Researcher: The target is a DUF669 domain-containing protein from Flavobacteriales, possibly just one domain of it.

Target sequence: MLNLNNAAVSEAPTQTRTLIPNGTVCRAIIVVKMGDTEIPEFGNGMWFKKSANTSAKWMELEFTVVGGEYDKRKFWHRLFVDGDKKLSSGISQAKEIGLSTLRSIIESANNINPSDMSEDAMQRRNISGVNDLSGMEICAKVGIEKGTNGYEDKNKLIAAVTPNQKDFVPSGQAPMAQAPAAQPQQAAQSTSGVEPSWAKR

Starting minibinder, 74 residues: SEATVREIIANAAESPDPFDLRYAGGYLHYMGNPFLPSLFDDPDVRETVRSIAARLADRPDLAESYEEVLERLD

Predicted starting complex, target first:
């Protein structure tokens, strides 16, 4: 028979304070994680994961901070490219949001102003497949995703910062964090592990 | 397109799911920031974004993208 009166009291999880502060802007390098699903439209290779219950499909992006106070820190982001919810045009809402995020990543990496529709800019937005993102360095705005159901808070991608934005940090400069002025910026897609409702439909 | 942005904002405004609001907020942050300044001159769009931010008063982690957009309209 077990007497548990001398067992240590289990404490509720508390947030570990090693997180990159919400709204921090830094340079980060991307790795596309291996998945189990090929989507030929997005290039050769098994770069995607898929939902068991919906049409949701996404790639896992790993970010590693380069330089500054948070050098070598890692955070992750799910980039969705399919889901059940459709816009009135017939296009997947998840795909529209996901392609917008992918475009911003490429523009950040290649120093392209989003409004630049010159032939050169249009060509430089092209990739042969999503694995081309691996090794790209971008200006990332990092946030904190609040944990649910006992999971810890973790860093997330709020946005890929493009050159037209006030907080853009070019390659080769130390990142400048303005933690008091920065609020979490919503990334187009979450890395929390909870699927959005538009992905679940 | 501007119509697509309006539809995504409208879908977010009617959604009870906080995660729809997160993803639409991120989309709005990118598409609203430099591309569609004329969209945000529309008072109906401004009011819709303002109402979303107010609805998220207890979730500042979700509200930030909407509040930043509103700041840029000033």

What is the site like?

Modeller: The binder's first two helices meet a helical stretch of the target from Q93 to E107. The site extends to strand residues such as E145 and K156, nearby loops, and P196 to W198. Every structure and outcome here comes from computation, and none from measurement.

Researcher: Round 1 mutates the binder: T to V at position 4, in helix 1, and E to R at position 67, in helix 4. What happens?

Modeller: The variant ranks higher and becomes the working design. V4 rests against target E96 as threonine did, and position 67 has no stable contact either way. The pose shifts, bringing binder F19 onto target F80, but the local contacts do not explain the gain.

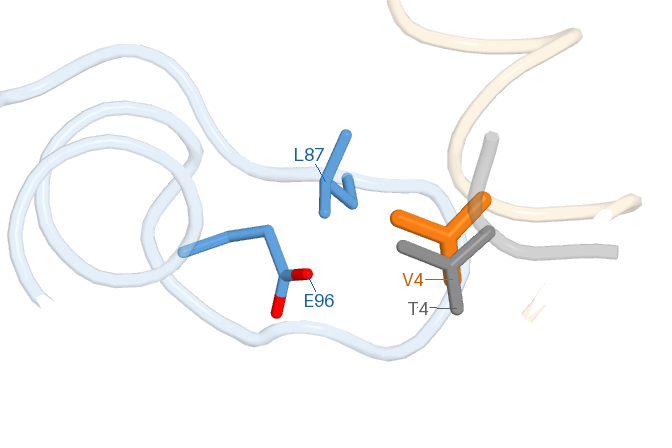
T to V at position 4 near target L87 and E96, with the old side chain gray, the new orange and the target blue. The close-ups each come from a single predicted structure, whose polar contacts are dashed; the text counts only contacts that most of the models share.

Researcher: Round 2 tries V to L at position 4 and D to G at position 20, in helix 2.

Modeller: It ranks far lower, with no reliable placement for the binder. D20 formed a salt bridge with target K85. Glycine removes that charge and may loosen the helix, although the bulkier leucine could also contribute.

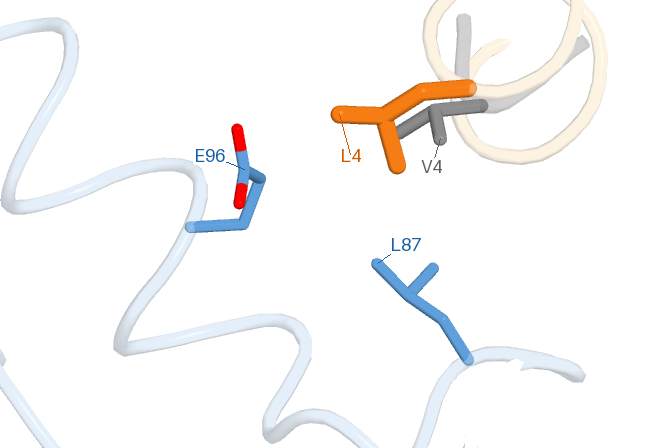
V to L at position 4, beside target L87 and E96.

Researcher: What about round 3, R to V at position 22 in helix 2 and E to V at position 64 in helix 4?

Modeller: The modelled interface deteriorates sharply. Binder R22 lay against target K156 and paired with E145, while binder E64 only grazed the surface. Neither valine holds a contact, and in the shifted pose binder F19 and Y23 leave target F80. Valine may be too short to replace the arginine.

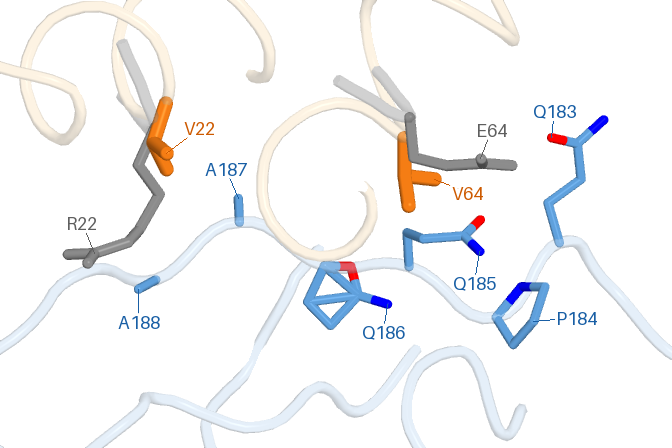
R to V at position 22 and E to V at position 64, with the old binder overlaid on the new pose near target Q183 to A188.

Researcher: Round 4 pairs E to Y at position 7, in helix 1, with Y to Q at position 30, in helix 2.

Modeller: That comes out far behind in the prediction, without a dependable pose. Binder E7 lay against target L87 and hydrogen-bonded to the side chain and backbone of S88. Binder Y30 touched target S104 and bonded to E107. Disturbing either patch could be responsible.

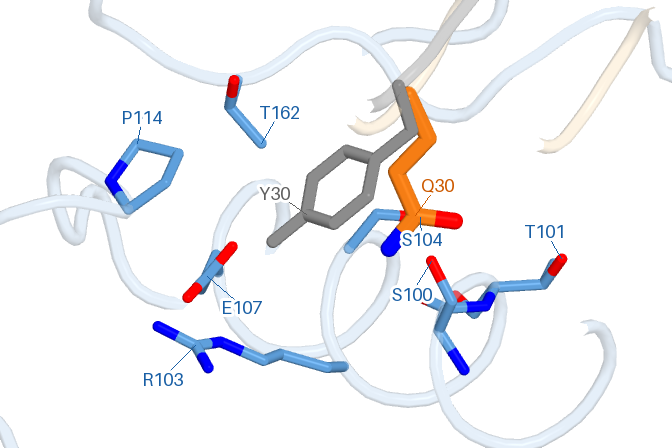
Y to Q at position 30, overlaid on the earlier pose near target R103, S104 and E107.

Researcher: And round 5, E to Q at position 7 with F to W at loop position 35?

Modeller: The pair is predicted to be very harmful, leaving the placement uncertain. Glutamine keeps glutamate's shape but lacks its charge, which may matter at target S88. Tryptophan might also crowd target R103 and P114, where the phenylalanine sat.

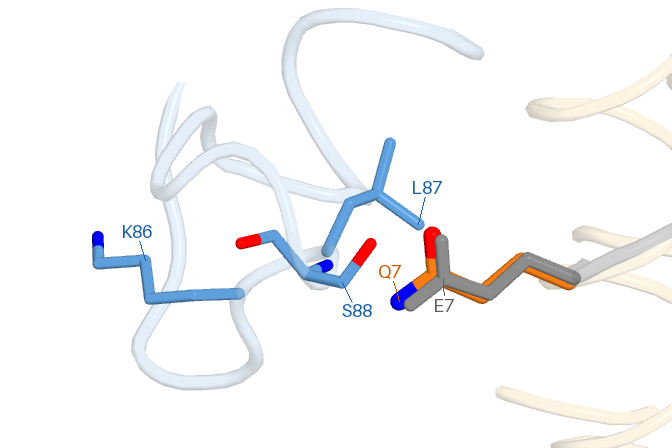
E to Q at position 7, overlaid on the earlier pose near target K86, L87 and S88.

Researcher: Round 6 has E to A at position 7 and Y to F at position 27, in helix 2.

Modeller: It ranks much lower, and no clear pose emerges. Alanine cannot make glutamate's bonds to target S88. Phenylalanine keeps the ring that lay across target E96, I97 and S100, but lacks the hydroxyl for bonding to E96. Either polar loss may count.

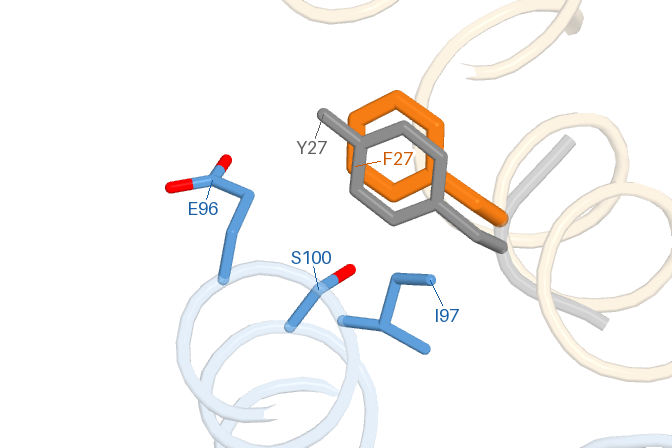
Y to F at position 27, overlaid on the earlier pose near target E96, I97 and S100.

Researcher: How does round 7 fare, with R to M at position 22 and Y to N at position 27?

Modeller: It falls far behind in the prediction, with the pose unresolved. Methionine cannot form a salt bridge with target E145, and asparagine probably covers less of the target helix than tyrosine. The working design is still that of round 1.

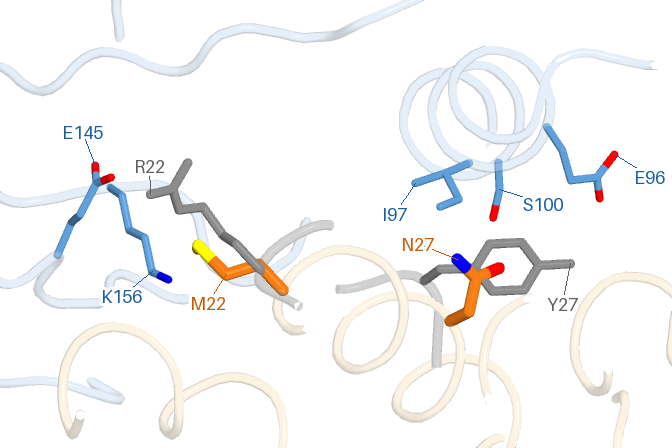
R to M at position 22 and Y to N at position 27, overlaid on the earlier pose near target E96, I97, E145 and K156.

Researcher: Round 8 brings F to Q at position 19 and R to Y at position 22, both in helix 2.

Modeller: The modelled interface improves, and both mutations are carried forward. The pose shifts, and position 19 trades packing against target F80 for hydrogen bonds to E145 and K156. Binder Y22 lies along target K156, L157 and I158, bonding to the backbone of L157. The two may complement each other: glutamine takes over arginine's partner, E145, while tyrosine covers the strand without putting a positive charge beside K156.

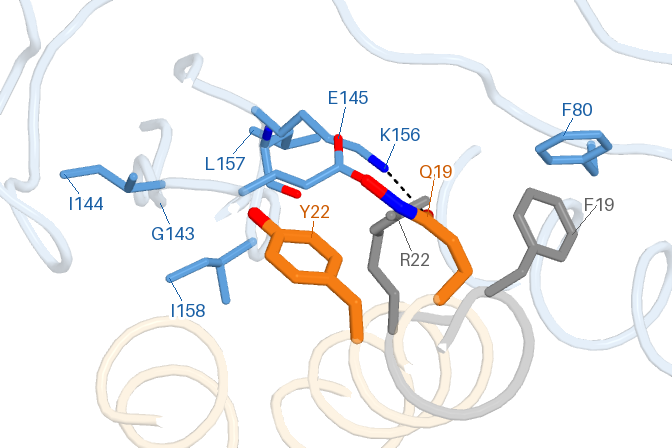
F to Q at position 19 and R to Y at position 22, near target F80, E145 and K156 to I158.

Researcher: In round 9, it is N to A at position 11, in helix 1, and D to E at position 61, in helix 4.

Modeller: This ranks far below the new working design. Binder N11 hydrogen-bonded to target Q93, which alanine hardly reaches, and the pose moves. Position 61 still touches target K146, so the lost bond is the likelier cause.

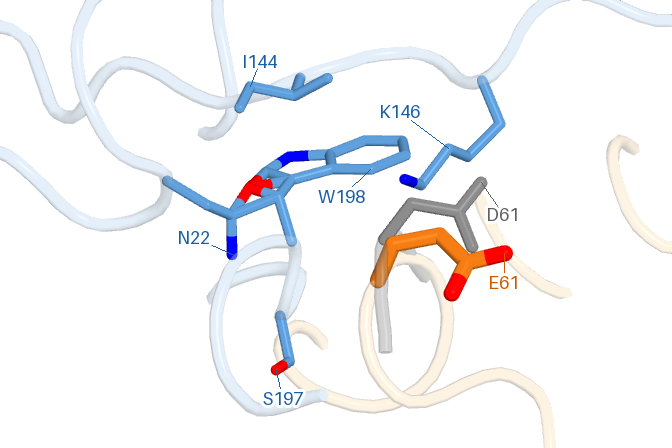
D to E at position 61, near target N22, I144 and K146.

Researcher: Round 10 combines I to K at position 8, in helix 1, with R to Y at position 67.

Modeller: The prediction puts it far behind, with no trustworthy pose. Binder I8 nestled among target L87, Q93, E96 and I97, where a partly buried lysine charge could be costly. Removing R67's positive charge from beside target K141 does not rescue the pair.

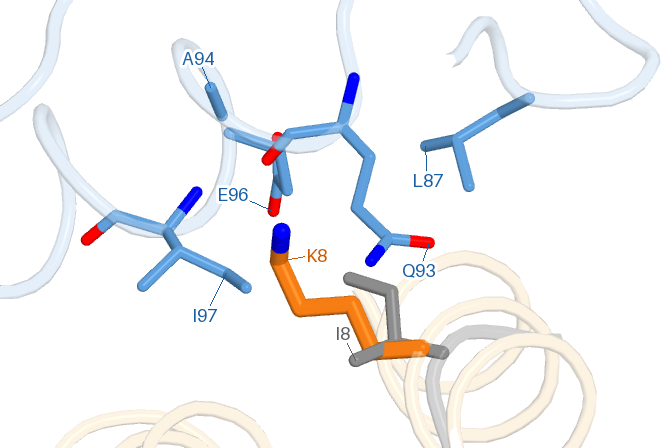
I to K at position 8, overlaid on the earlier pose near target L87, Q93, E96 and I97.

Researcher: What of round 11, Y to E at position 30 and E to K at position 68, in helix 4?

Modeller: It ranks about level, so the working design stays. Binder Y30 bonded to target R103 and E107, whereas glutamate bonds to S100 and T101, perhaps an even trade. Lysine at position 68 removes a like-charge pairing with target D167 but only brushes K141.

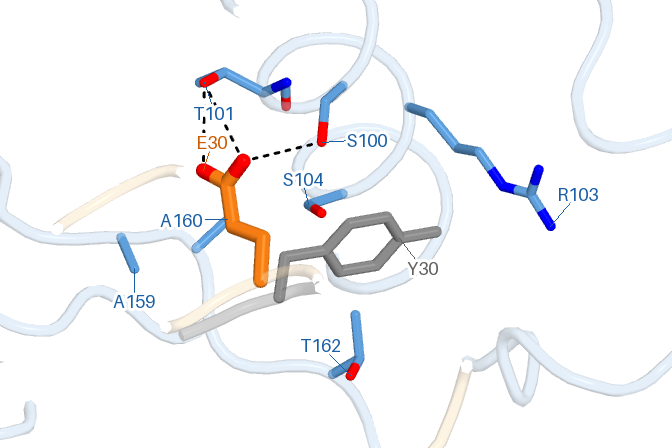
Y to E at position 30, near target S100, T101, R103 and S104.

Researcher: Round 12 tests Y to P at position 22 and F to H at position 35.

Modeller: These are predicted to be harmful. Proline gives up tyrosine's strand packing and bond to target L157, and may distort helix 2. Nearby, binder Q19 loses its bond to target K156, and binder Y23 leaves target H77 and F80. Histidine only skims target P114, where phenylalanine rested.

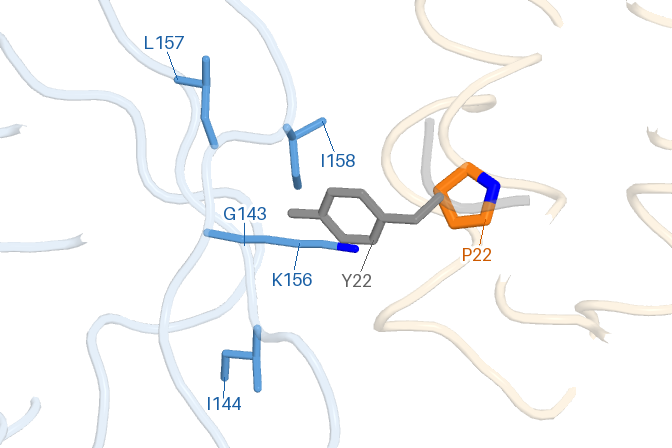
Y to P at position 22, beside target K156, L157 and I158.

Researcher: And round 13, D to I at position 61 with R to E at position 67?

Modeller: The modelled interface deteriorates greatly, and the binder has no settled position. D61 touched target K146, a charged neighbour that may suit isoleucine poorly. Glutamate near target K141 looks attractive on charge alone, so the earlier contacts explain this only partly.

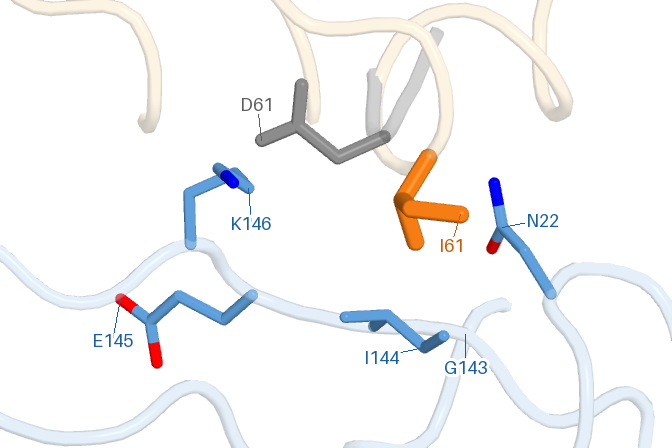
D to I at position 61, overlaid on the earlier pose near target N22, E145 and K146.

Researcher: Round 14 makes D to E at position 61 and E to Q at position 64.

Modeller: It comes out ahead in the prediction and becomes the working design. Position 61 moves from target K146 to target N22, bonding through its own backbone. Binder Q64 also bonds to that asparagine, giving up glutamate's salt bridge with target K141. This polar pairing may account for the gain, though neither mutation is isolated. Since round 9 also had E61, suspicion there falls further on the alanine.

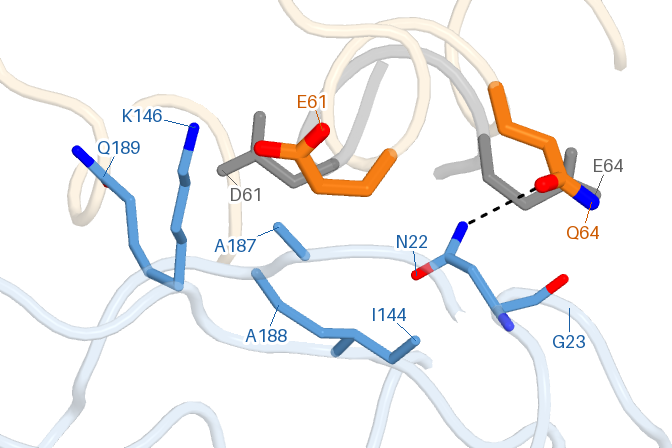
D to E at position 61 and E to Q at position 64, near target N22, G23 and K146.

Researcher: Round 15 takes E to R at position 7 and R to D at loop position 59.

Modeller: It ranks far lower and yields no convincing pose. Binder R59 scarcely met target K146, so reversing the charge that faces target S88 seems the likelier problem.

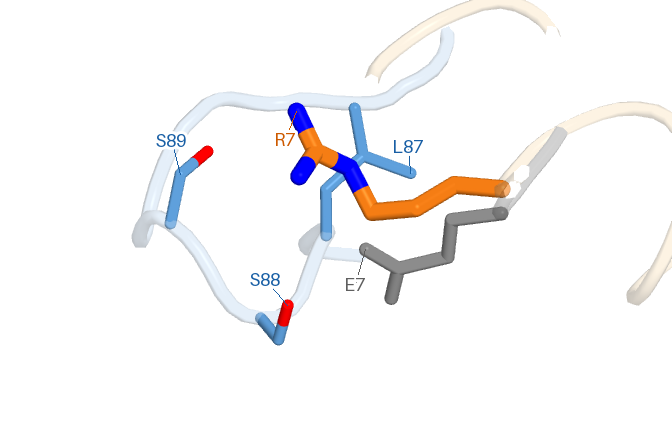
E to R at position 7, overlaid on the earlier pose near target L87, S88 and S89.

Researcher: How about round 16, N to D at position 11 and F to L at position 35?

Modeller: It comes out behind in the prediction. Aspartate keeps the bond to target Q93 and adds a salt bridge with K85, while leucine reaches target P114, which phenylalanine no longer held. These contacts do not explain the decline.

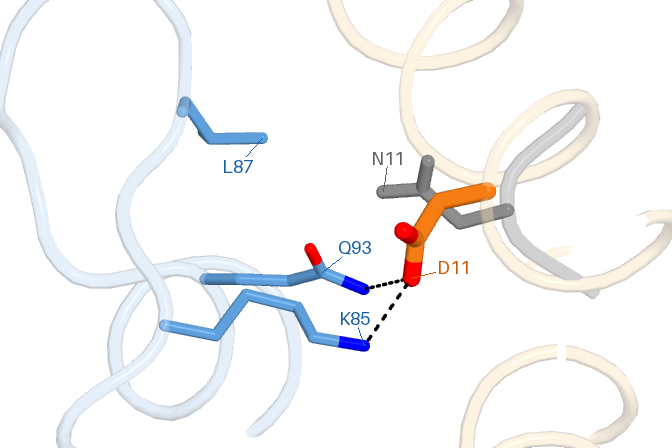
N to D at position 11, near target K85, L87 and Q93.

Researcher: Round 17 tries H to E at position 29, in helix 2, and R to L at position 59.

Modeller: The pair is predicted to be harmless but no real gain, and is not kept. Glutamate forms a salt bridge with target K141 while losing histidine's contacts with A159 and Q165, and leucine settles against target K146. Binder D17 and Q19 lose bonds to target S197 and E145 respectively, possibly offsetting the additions.

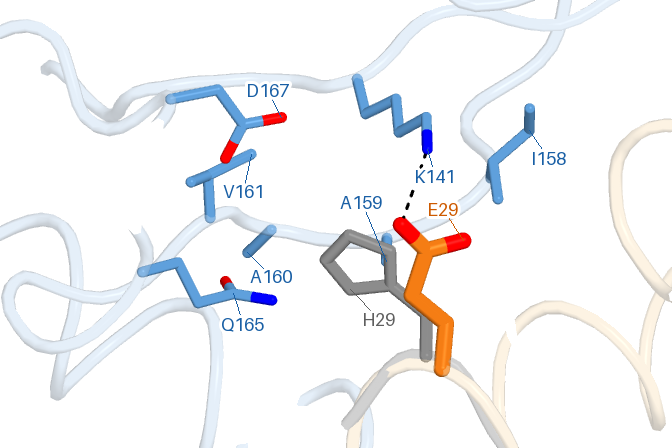
H to E at position 29, near target K141, A159 and Q165.

Researcher: Which design is best overall?

Modeller: The working design from round 14, which also carries the mutations of rounds 1 and 8. It ranks far above the start, with a confidently predicted interface.

Final sequence: SEAVVREIIANAAESPDPQDLYYAGGYLHYMGNPFLPSLFDDPDVRETVRSIAARLADRPELAQSYREVLERLD

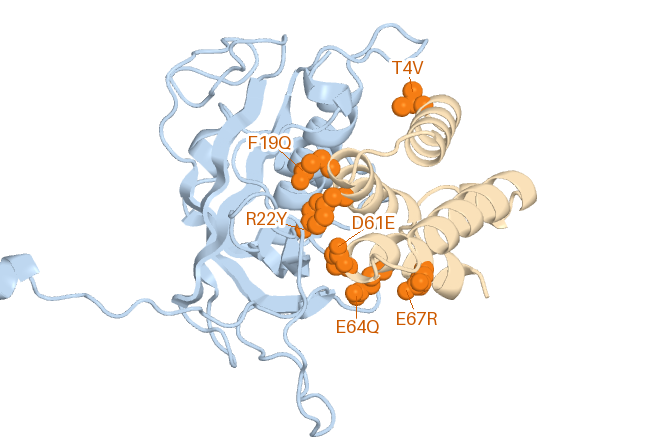
The final complex, with the target pale blue, the binder pale orange and side chains that differ from the start as orange spheres.

Researcher: What does this target want from a binder?

Modeller: The mutations come in pairs, so preferences at single positions are inferences. On helix 1, the predictions favor glutamate at 7 for target S88, hydrophobic isoleucine at 8 against target L87 and I97, and asparagine at 11 for target Q93.

On helix 2, they favor glutamine at 19 with tyrosine at 22 for the target's strands, aspartate at 20 for target S197 and W198, and tyrosine at 27 for target E96. Binder Y23 packs widely but is never varied. On helix 4, glutamate at 61 with glutamine at 64 suits target N22. Binder positions 29 and 30 can each take glutamate in the pairs tried.

The predictions argue against replacing binder E7 or Y27, putting lysine at 8, shortening 11 to alanine, or placing glycine or proline in helix 2. They favor keeping hydrogen bonds and close packing together, and an added salt bridge does not by itself ensure a higher rank.